The starting design was an 86-residue helical minibinder against a DUF3892 domain-containing protein.

Target sequence: MEVENMTNRNGNKVPNQFIIIDDDENILFQSYNTIIAKIDGKNGKIFLDANYWDYSKTTGKYRNIFLNESKKETEKKIKSGEYELVDLN

Starting design: SIDVRKAIREVFRQKVAAASDADEYKDLIKELKAMTLDDVIAEAKAKGVTEEDLKKFTDESLLKIMNVHRYLAINRAEALLKEALQ

This is the structural model for those sequences.
């Protein structure tokens, strides 16, 4: 398992925003103590936490960096089923 | 079979590991920012990833995986550059 802090625009580590690579090679974005997003190790399927994926401005900012897309794009993919909402916690 | 995500991760890890001074970290950051999905797939194939392995993923999912590992590699290279300039 590897855990790395994300960085801000100045290149400094940001507390409480993490990228996790687990032992199954899943890639997770964690904001504070909450898993927000998961890229599945077997096929790259993306899951978002149904309750917390858009919890706050800060969570949304770093989710957008993690997914490399806007919130509007993410909402479209949730509606289409490309992203699946599940309980990640 | 070769784990595609592990191969993509190793592509970026090896690039960071190969750089050793400030000039090389600067060049690496430029390279990482310019890499395409095709570049990363080519390097993964050199590590033994097959088309059959890749069929489990969409191009969009591979791009998401690549972008995370690129983001982490750039962050690491920037930290090493800062340390080397001290």
């Amino acid at each position: 398992m590897e855990v790395e802090n994300m960085t801000n625009r100045n290149g400094n580590k940001v507390p409480n925003q993490f990228i996790i690579i687990d032992d199954d090679e899943n890639i997770l974005f964690q904001s504070y103590n909450t898993i927000i997003a998961k890229i599945d190790g077997k096929n790259g399927k993306i899951f978002l936490d149904a309750n917390y994926w858009d919890y706050s401005k800060t969570t949304g900012k770093y989710r957008n960096i993690f997914l490399n897309e806007s919130k509007k794009e993410t909402e479209k993919k949730i509606k289409s089923g490309e992203y699946e909402l599940v309980d990640l916690n | 079979s070769i784990d595609v995500r592990k191969a993509i991760r190793e592509v970026f890890r090896q690039k960071v590991a190969a750089a050793s001074d400030a000039d090389e970290y600067k060049d690496l950051i430029k390279e990482l920012k310019a890499m395409t999905l095709d570049d990363v797939i080519a390097e993964a194939k050199a590590k033994g990833v097959t088309e059959e392995d890749l069929k489990k993923f969409t191009d969009e999912s591979l791009l998401k995986i690549m972008n995370v590992h690129r983001y982490l590699a750039i962050n690491r290279a920037e930290a090493l550059l800062k340390e080397a300039l001290q």

The binder's fifth helix lay across a hydrophobic patch formed by target Ile19, Ile21, Ile27, Ile39 and Phe66, meeting it through Ile65, Val68, His69, Tyr71 and Leu72. The binder's first helix brought positively charged side chains toward target Glu2 and Glu25, while its Phe57 rested against a target loop. All structures and binding effects described here were predicted by building and evaluating computer models, and none was measured.

## Variant 1: position 75

Asn75→Gln lengthened a fifth-helix side chain that touched and hydrogen-bonded to target Thr7. Predicted binding was about the same. Glutamine kept those contacts and added a hydrogen bond to the backbone of target Asn5, with no evident benefit. Asn75 stayed.

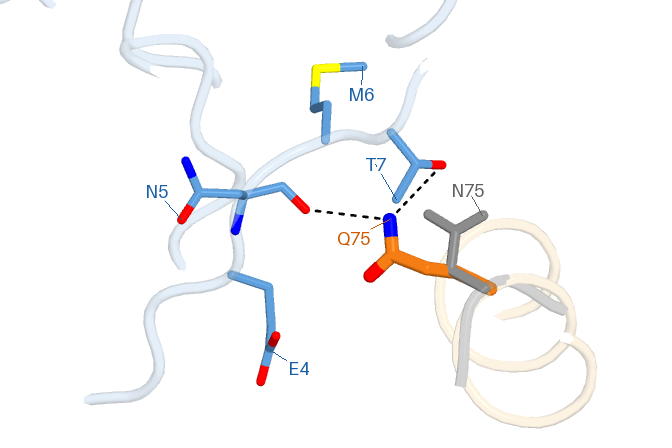
Asn75→Gln near target Asn5 and Thr7, with the old side chain in gray, the new one in orange and target residues in blue. These views use one predicted model apiece and draw its polar contacts as dashes; some don't hold up in repeat predictions, and the text doesn't count them.

## Variant 2: position 60

Glu60→Asp shortened a fifth-helix residue that formed a salt bridge with target Lys77 but also lay near the like charges of target Glu69 and Glu82. The variant was predicted to bind about equally well and was not kept. Aspartate lost both the bridge and the proximity to Glu69, so attraction and repulsion may have fallen together.

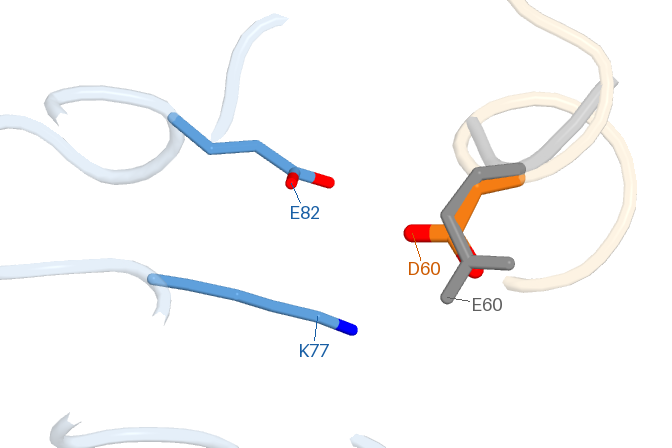
Glu60→Asp beside target Lys77 and Glu82.

## Variant 3: position 60

Glu60→Gly removed the same side chain altogether, along with its bridge to target Lys77. This design was predicted to bind worse, and Glu60 remained. Glycine made no lasting contact. Since aspartate had lost the bridge harmlessly, a likelier cause was glycine's flexibility, which tends to weaken helices.

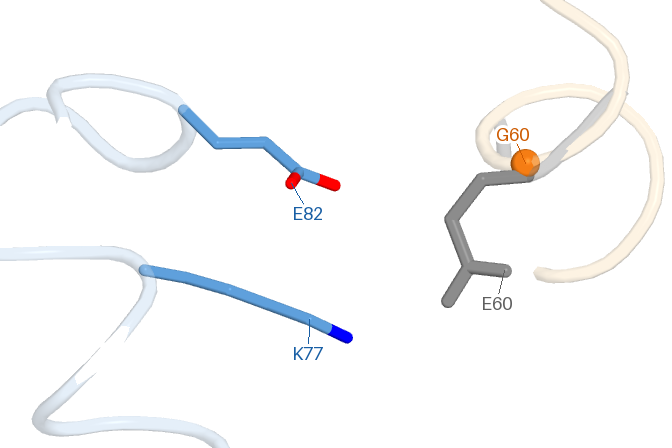
Glu60→Gly with target Lys77 and Glu82.

## Variant 4: positions 57 and 67

Phe57→Leu changed the loop residue lying against target Lys42, Asn43 and Gly44, and Asn67→His changed a fifth-helix residue touching target Asn68. The pair was predicted to bind better and became the working design.

Leu57 touched only Asn43. His67 kept the Asn68 contact and added a hydrogen bond to the backbone of target Ile65, while binder Arg5 lost its bonds to the backbone of target Glu25, Ile39 and Asp40. The histidine bond was a plausible source of the gain, but neither mutation was tested alone.

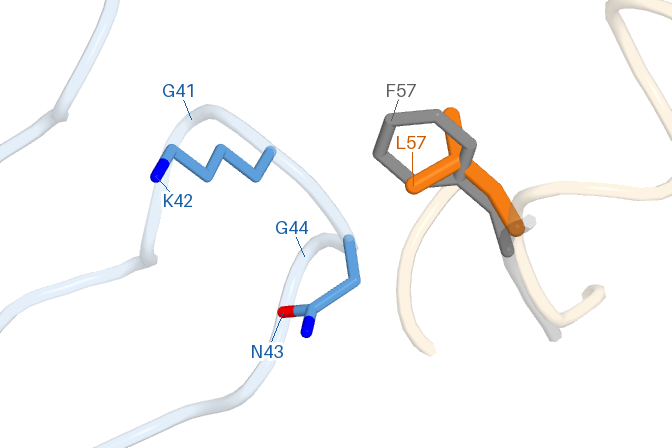
Phe57→Leu beside target Lys42, Asn43 and Gly44.

## Variant 5: positions 57 and 75

Leu57→Phe restored the aromatic ring next to target Asn43, and Asn75→Ser shortened the partner of target Thr7. Predicted binding hardly changed, so neither was adopted. Phenylalanine regained its broader loop contact, and serine still hydrogen-bonded to Thr7. Unless the effects cancelled, this suggested that the earlier gain owed more to His67 than to Leu57.

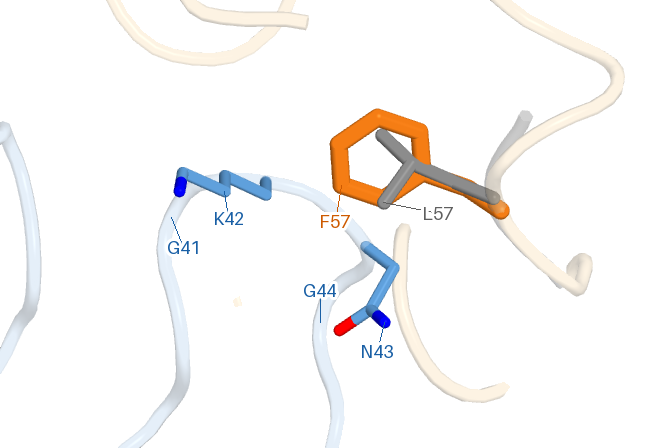
Leu57→Phe beside target Lys42, Asn43 and Gly44.

## Variant 6: positions 6 and 56

Lys6→Asn replaced a first-helix residue resting against target Glu25, and Lys56→Glu reversed the charge of a fourth-helix residue that only grazed target Asn43. The variant was predicted to bind worse and was dropped. Both new side chains made only marginal contact, although binder Arg5 now reached target Lys42. Losing positive charge against an acidic target may have hurt, but either mutation could have been responsible.

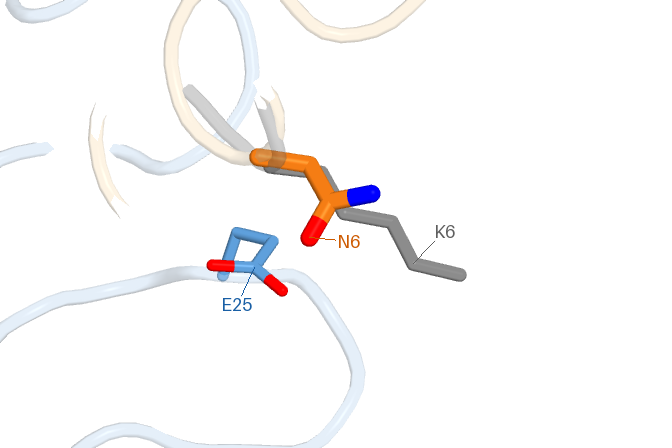
Lys6→Asn next to target Glu25.

## Variant 7: positions 9 and 67

Arg9→Leu replaced the first-helix residue that formed salt bridges with target Glu2 and Glu25. His67→Ala removed the ring bonded to the backbone of target Ile65. Together they were predicted to bind far worse and were discarded.

Leu9 had no steady partner, and Ala67 merely touched target Asn68. Binder Arg13 picked up a bridge to Glu2, apparently too little to compensate. The polar contacts lost at either position could explain the decline.

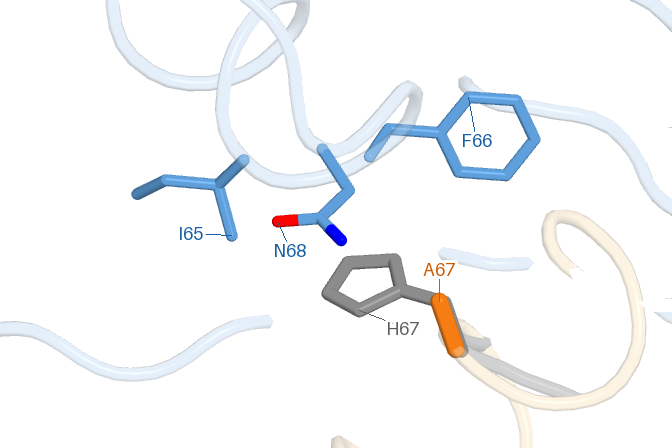
His67→Ala near target Ile65, Phe66 and Asn68.

## Variant 8: position 64

Lys64→Asn altered a fifth-helix residue with several roles. The lysine lay against target Ile46 and Leu67, hydrogen-bonded to the Leu67 backbone and formed a salt bridge with Glu69, despite the nearby positive Lys77. The mutant was predicted to bind far worse, so Lys64 stayed.

Asparagine retained only the Ile46 contact. The site appeared to suit a long hydrocarbon stem with a positive tip, and asparagine offered neither.

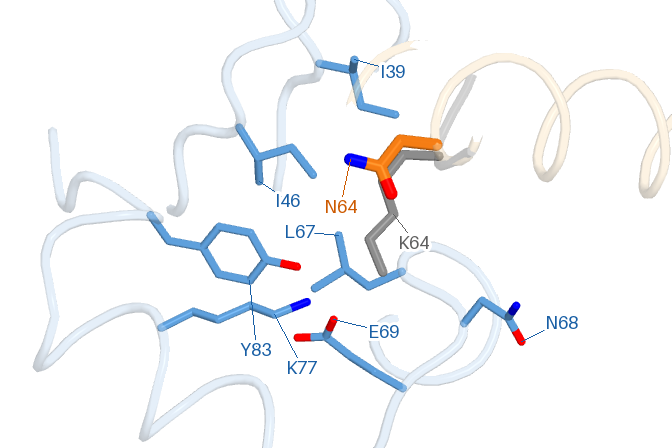
Lys64→Asn among target Ile46, Leu67, Glu69 and Lys77.

## Variant 9: positions 67 and 75

His67→Ser and Asn75→Ser put small hydroxyl side chains in place of the residues bonded to the target's Ile65 backbone and Thr7, respectively. The result was predicted to bind worse and was set aside. Ser75 kept its Thr7 contacts, whereas Ser67 bonded to target Asn68 instead of Ile65. Because Ser75 had been tolerated in variant 5, losing the histidine was the likelier cause.

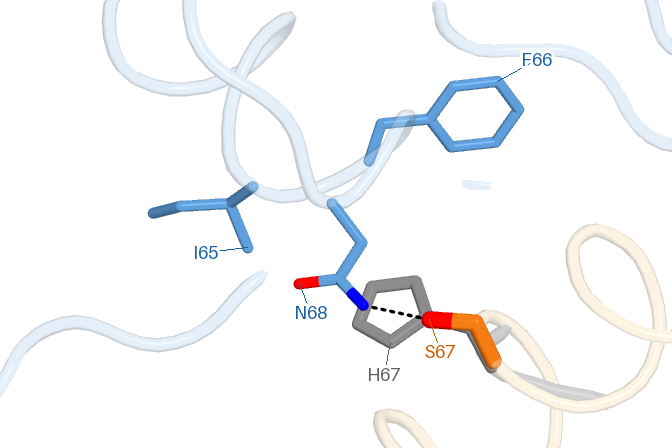
His67→Ser near target Ile65, Phe66 and Asn68.

## Variant 10: position 60

Glu60→Ser removed the negative charge lying among target Lys77, Glu69 and Glu82. Predicted binding stayed level, and the working design kept glutamate. Serine exchanged the salt bridge and the repulsions for a hydrogen bond to Glu82, further suggesting that this position needed no charge.

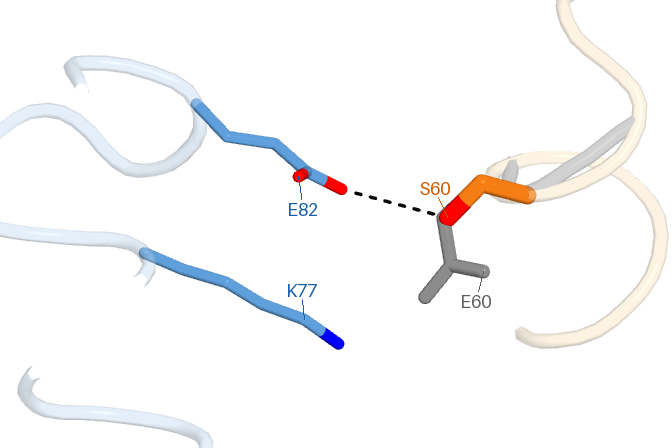
Glu60→Ser beside target Lys77 and Glu82.

## Variant 11: position 5

Arg5→Ala trimmed a first-helix residue that, in the working design, touched target Glu25 and Gly41 and hydrogen-bonded to the Gly41 backbone. This variant was predicted to bind far better and became the new working design.

Alanine touched only Gly41, but binder Arg9 gained contact with target Ile21, and binder Arg13 formed a salt bridge with target Glu2. Removing an awkwardly placed arginine may have let the helix settle, though these contacts did not fully explain so large a gain.

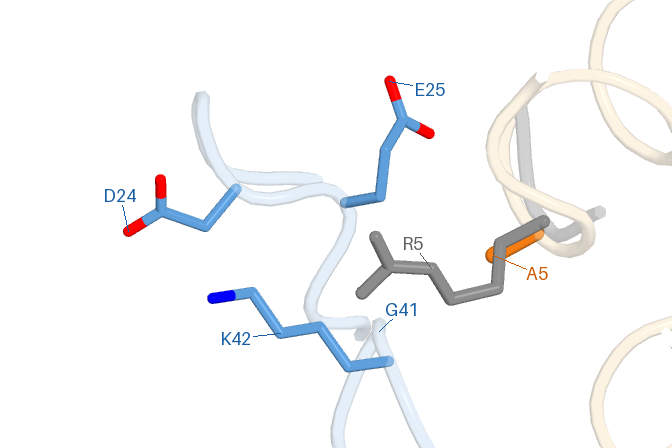
Arg5→Ala near target Glu25, Gly41 and Lys42.

## Variant 12: position 65

Ile65→Val shortened the binder side chain nestled against target Ile27 and Ile39. The variant was predicted to bind much as before and was not retained. Valine only brushed those residues, while binder Ser61 gained a hydrogen bond to the backbone of target Gly44. A snug fit here seemed dispensable.

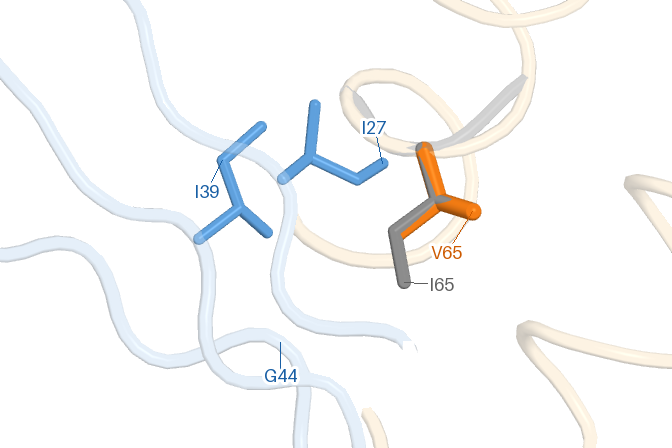
Binder Ile65→Val facing target Ile27 and Ile39.

## Variant 13: positions 57 and 72

Leu57→Gln made the loop residue beside target Asn43 polar, and Leu72→Tyr enlarged a fifth-helix residue lying against target Glu4 and Ile19. The combination was predicted to bind far worse and was dropped.

Gln57 added hydrogen bonds to the backbone of target Lys42 and Gly44. However, Tyr72 lost Ile19, and binder Ile65 lost target Ile39. The bulky tyrosine may have disturbed the helix's fit on the hydrophobic patch, although a cost from glutamine could not be excluded.

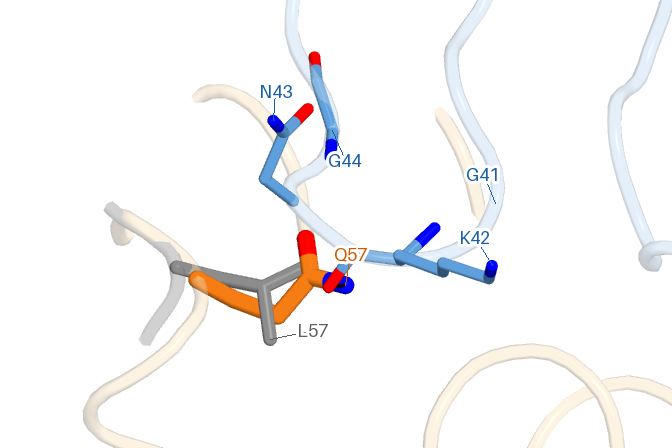
Leu57→Gln beside target Lys42, Asn43 and Gly44.

## Variant 14: positions 5 and 9

Ala5→Pro changed the residue touching target Gly41, and Arg9→Gln replaced the one that lay against target Ile21 and formed a salt bridge with Glu25. This pair was predicted to bind worse, and neither was kept.

Proline still touched Gly41, but glutamine only skimmed target Glu2 and Ile21. Binder Asp3 gained a bridge to target Lys42. The loss of Arg9's bridge was a plausible cause, as in variant 7, though proline might also have strained the helix.

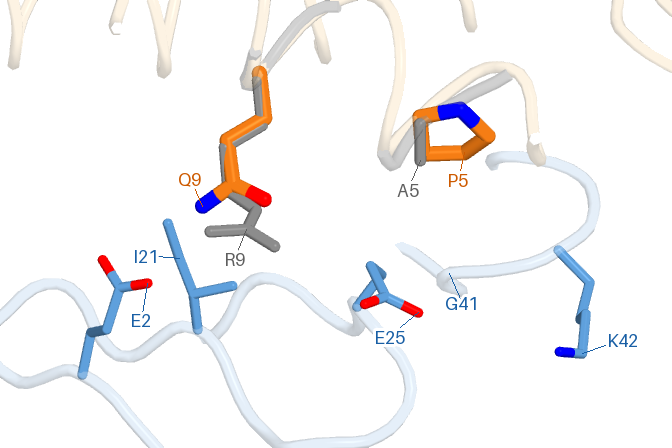
Ala5→Pro and Arg9→Gln with target Glu2, Ile21, Glu25 and Gly41.

## Variant 15: position 64

Lys64→Gln put a neutral side chain in place of the lysine that contacted target Ile46, Leu67 and Glu69. It was predicted to bind worse, leaving Lys64 in place. Glutamine kept Ile46 and hydrogen-bonded to target Tyr83, but like asparagine it lost Leu67 and Glu69. Binder Arg13 also lost its bridge to target Glu2. A new neutral hydrogen bond apparently could not replace lysine's reach and charge.

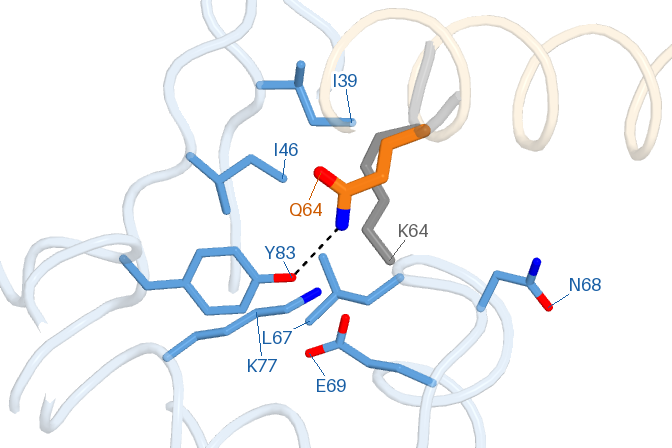
Lys64→Gln among target Ile46, Leu67, Glu69 and Tyr83.

## Variant 16: positions 5 and 13

Ala5→Leu enlarged the residue against target Gly41, and Arg13→Ser removed the first-helix side chain paired with target Glu2. Predicted binding was essentially unchanged, and the variant was not adopted. Leucine still touched Gly41, while serine found no stable partner. This suggested that neither small size at position 5 nor the Arg13 bridge alone explained the gain in variant 11.

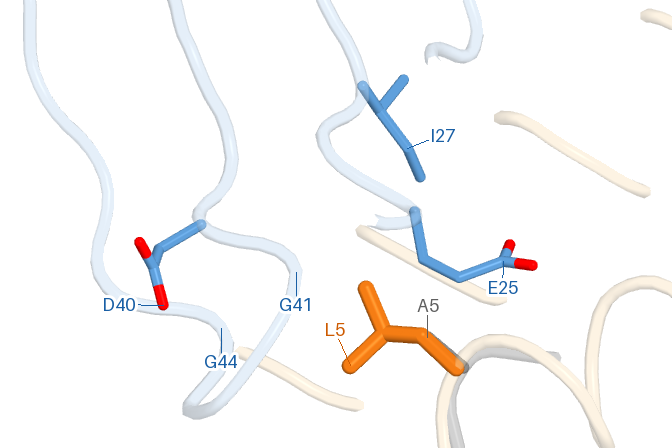
Ala5→Leu near target Glu25, Asp40 and Gly41.

## Variant 17: positions 13 and 65

Arg13→Gln neutralized the partner of target Glu2, and Ile65→Leu reshaped the binder residue against target Ile27 and Ile39. The pair was predicted to bind about as well as the working design, which stayed unchanged. Glutamine hydrogen-bonded to Glu2, and leucine kept Ile39 but lost Ile27. Both positions again appeared tolerant.

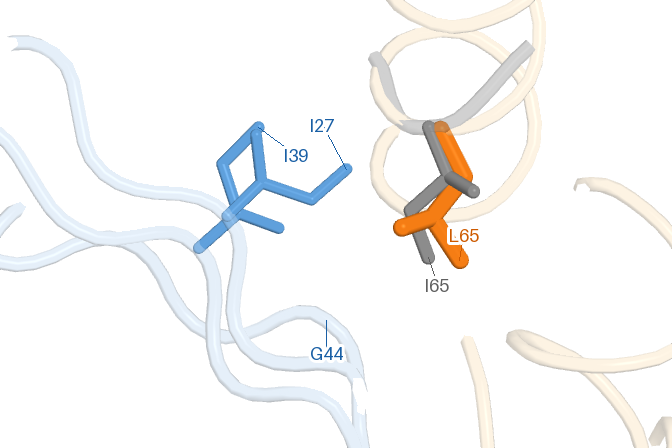
Binder Ile65→Leu facing target Ile27 and Ile39.

## The final design

The best design overall was variant 11, carrying Arg5→Ala, Phe57→Leu and Asn67→His. It was predicted to bind far better than the starting design, with a confidently modelled interface.

Final sequence: SIDVAKAIREVFRQKVAAASDADEYKDLIKELKAMTLDDVIAEAKAKGVTEEDLKKLTDESLLKIMHVHRYLAINRAEALLKEALQ

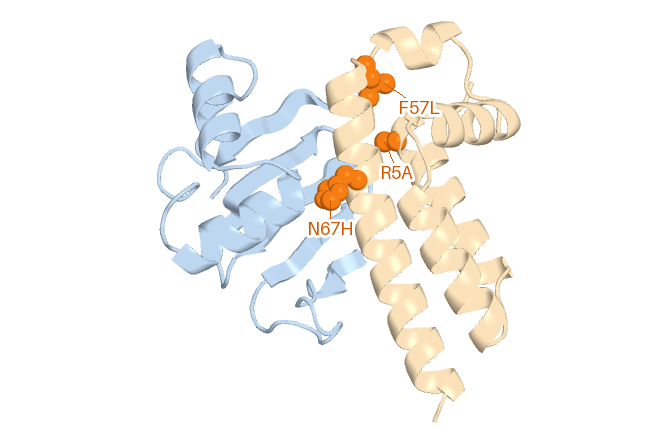
The final complex, with the target in pale blue, the binder in pale orange and side chains that differ from the start as orange spheres.

## What the target wants

The predictions favored a helix covering the target's hydrophobic patch, with polar anchors around it. Binder Val68, His69, Tyr71 and Leu72 supplied much of that cover, although the first three were never varied. The best-supported anchor was Lys64, long and positive enough to engage target Leu67 and Glu69. His67, bonded to the target's Ile65 backbone, and Arg9, paired with target Glu25, were also favored, on evidence from paired mutations only.

At binder position 5, alanine was strongly preferred to arginine, and leucine appeared acceptable. Position 65 tolerated isoleucine, valine or leucine, position 57 leucine or phenylalanine, and positions 13, 60 and 75 several polar residues.

The predictions argued against arginine at position 5, glycine at 60 and neutral amides at 64. More tentatively, they disfavored replacing Arg9 or His67, and the pairings of Gln57 with Tyr72 and Asn6 with Glu56. Extra hydrogen bonds alone were a poor guide to better predicted binding.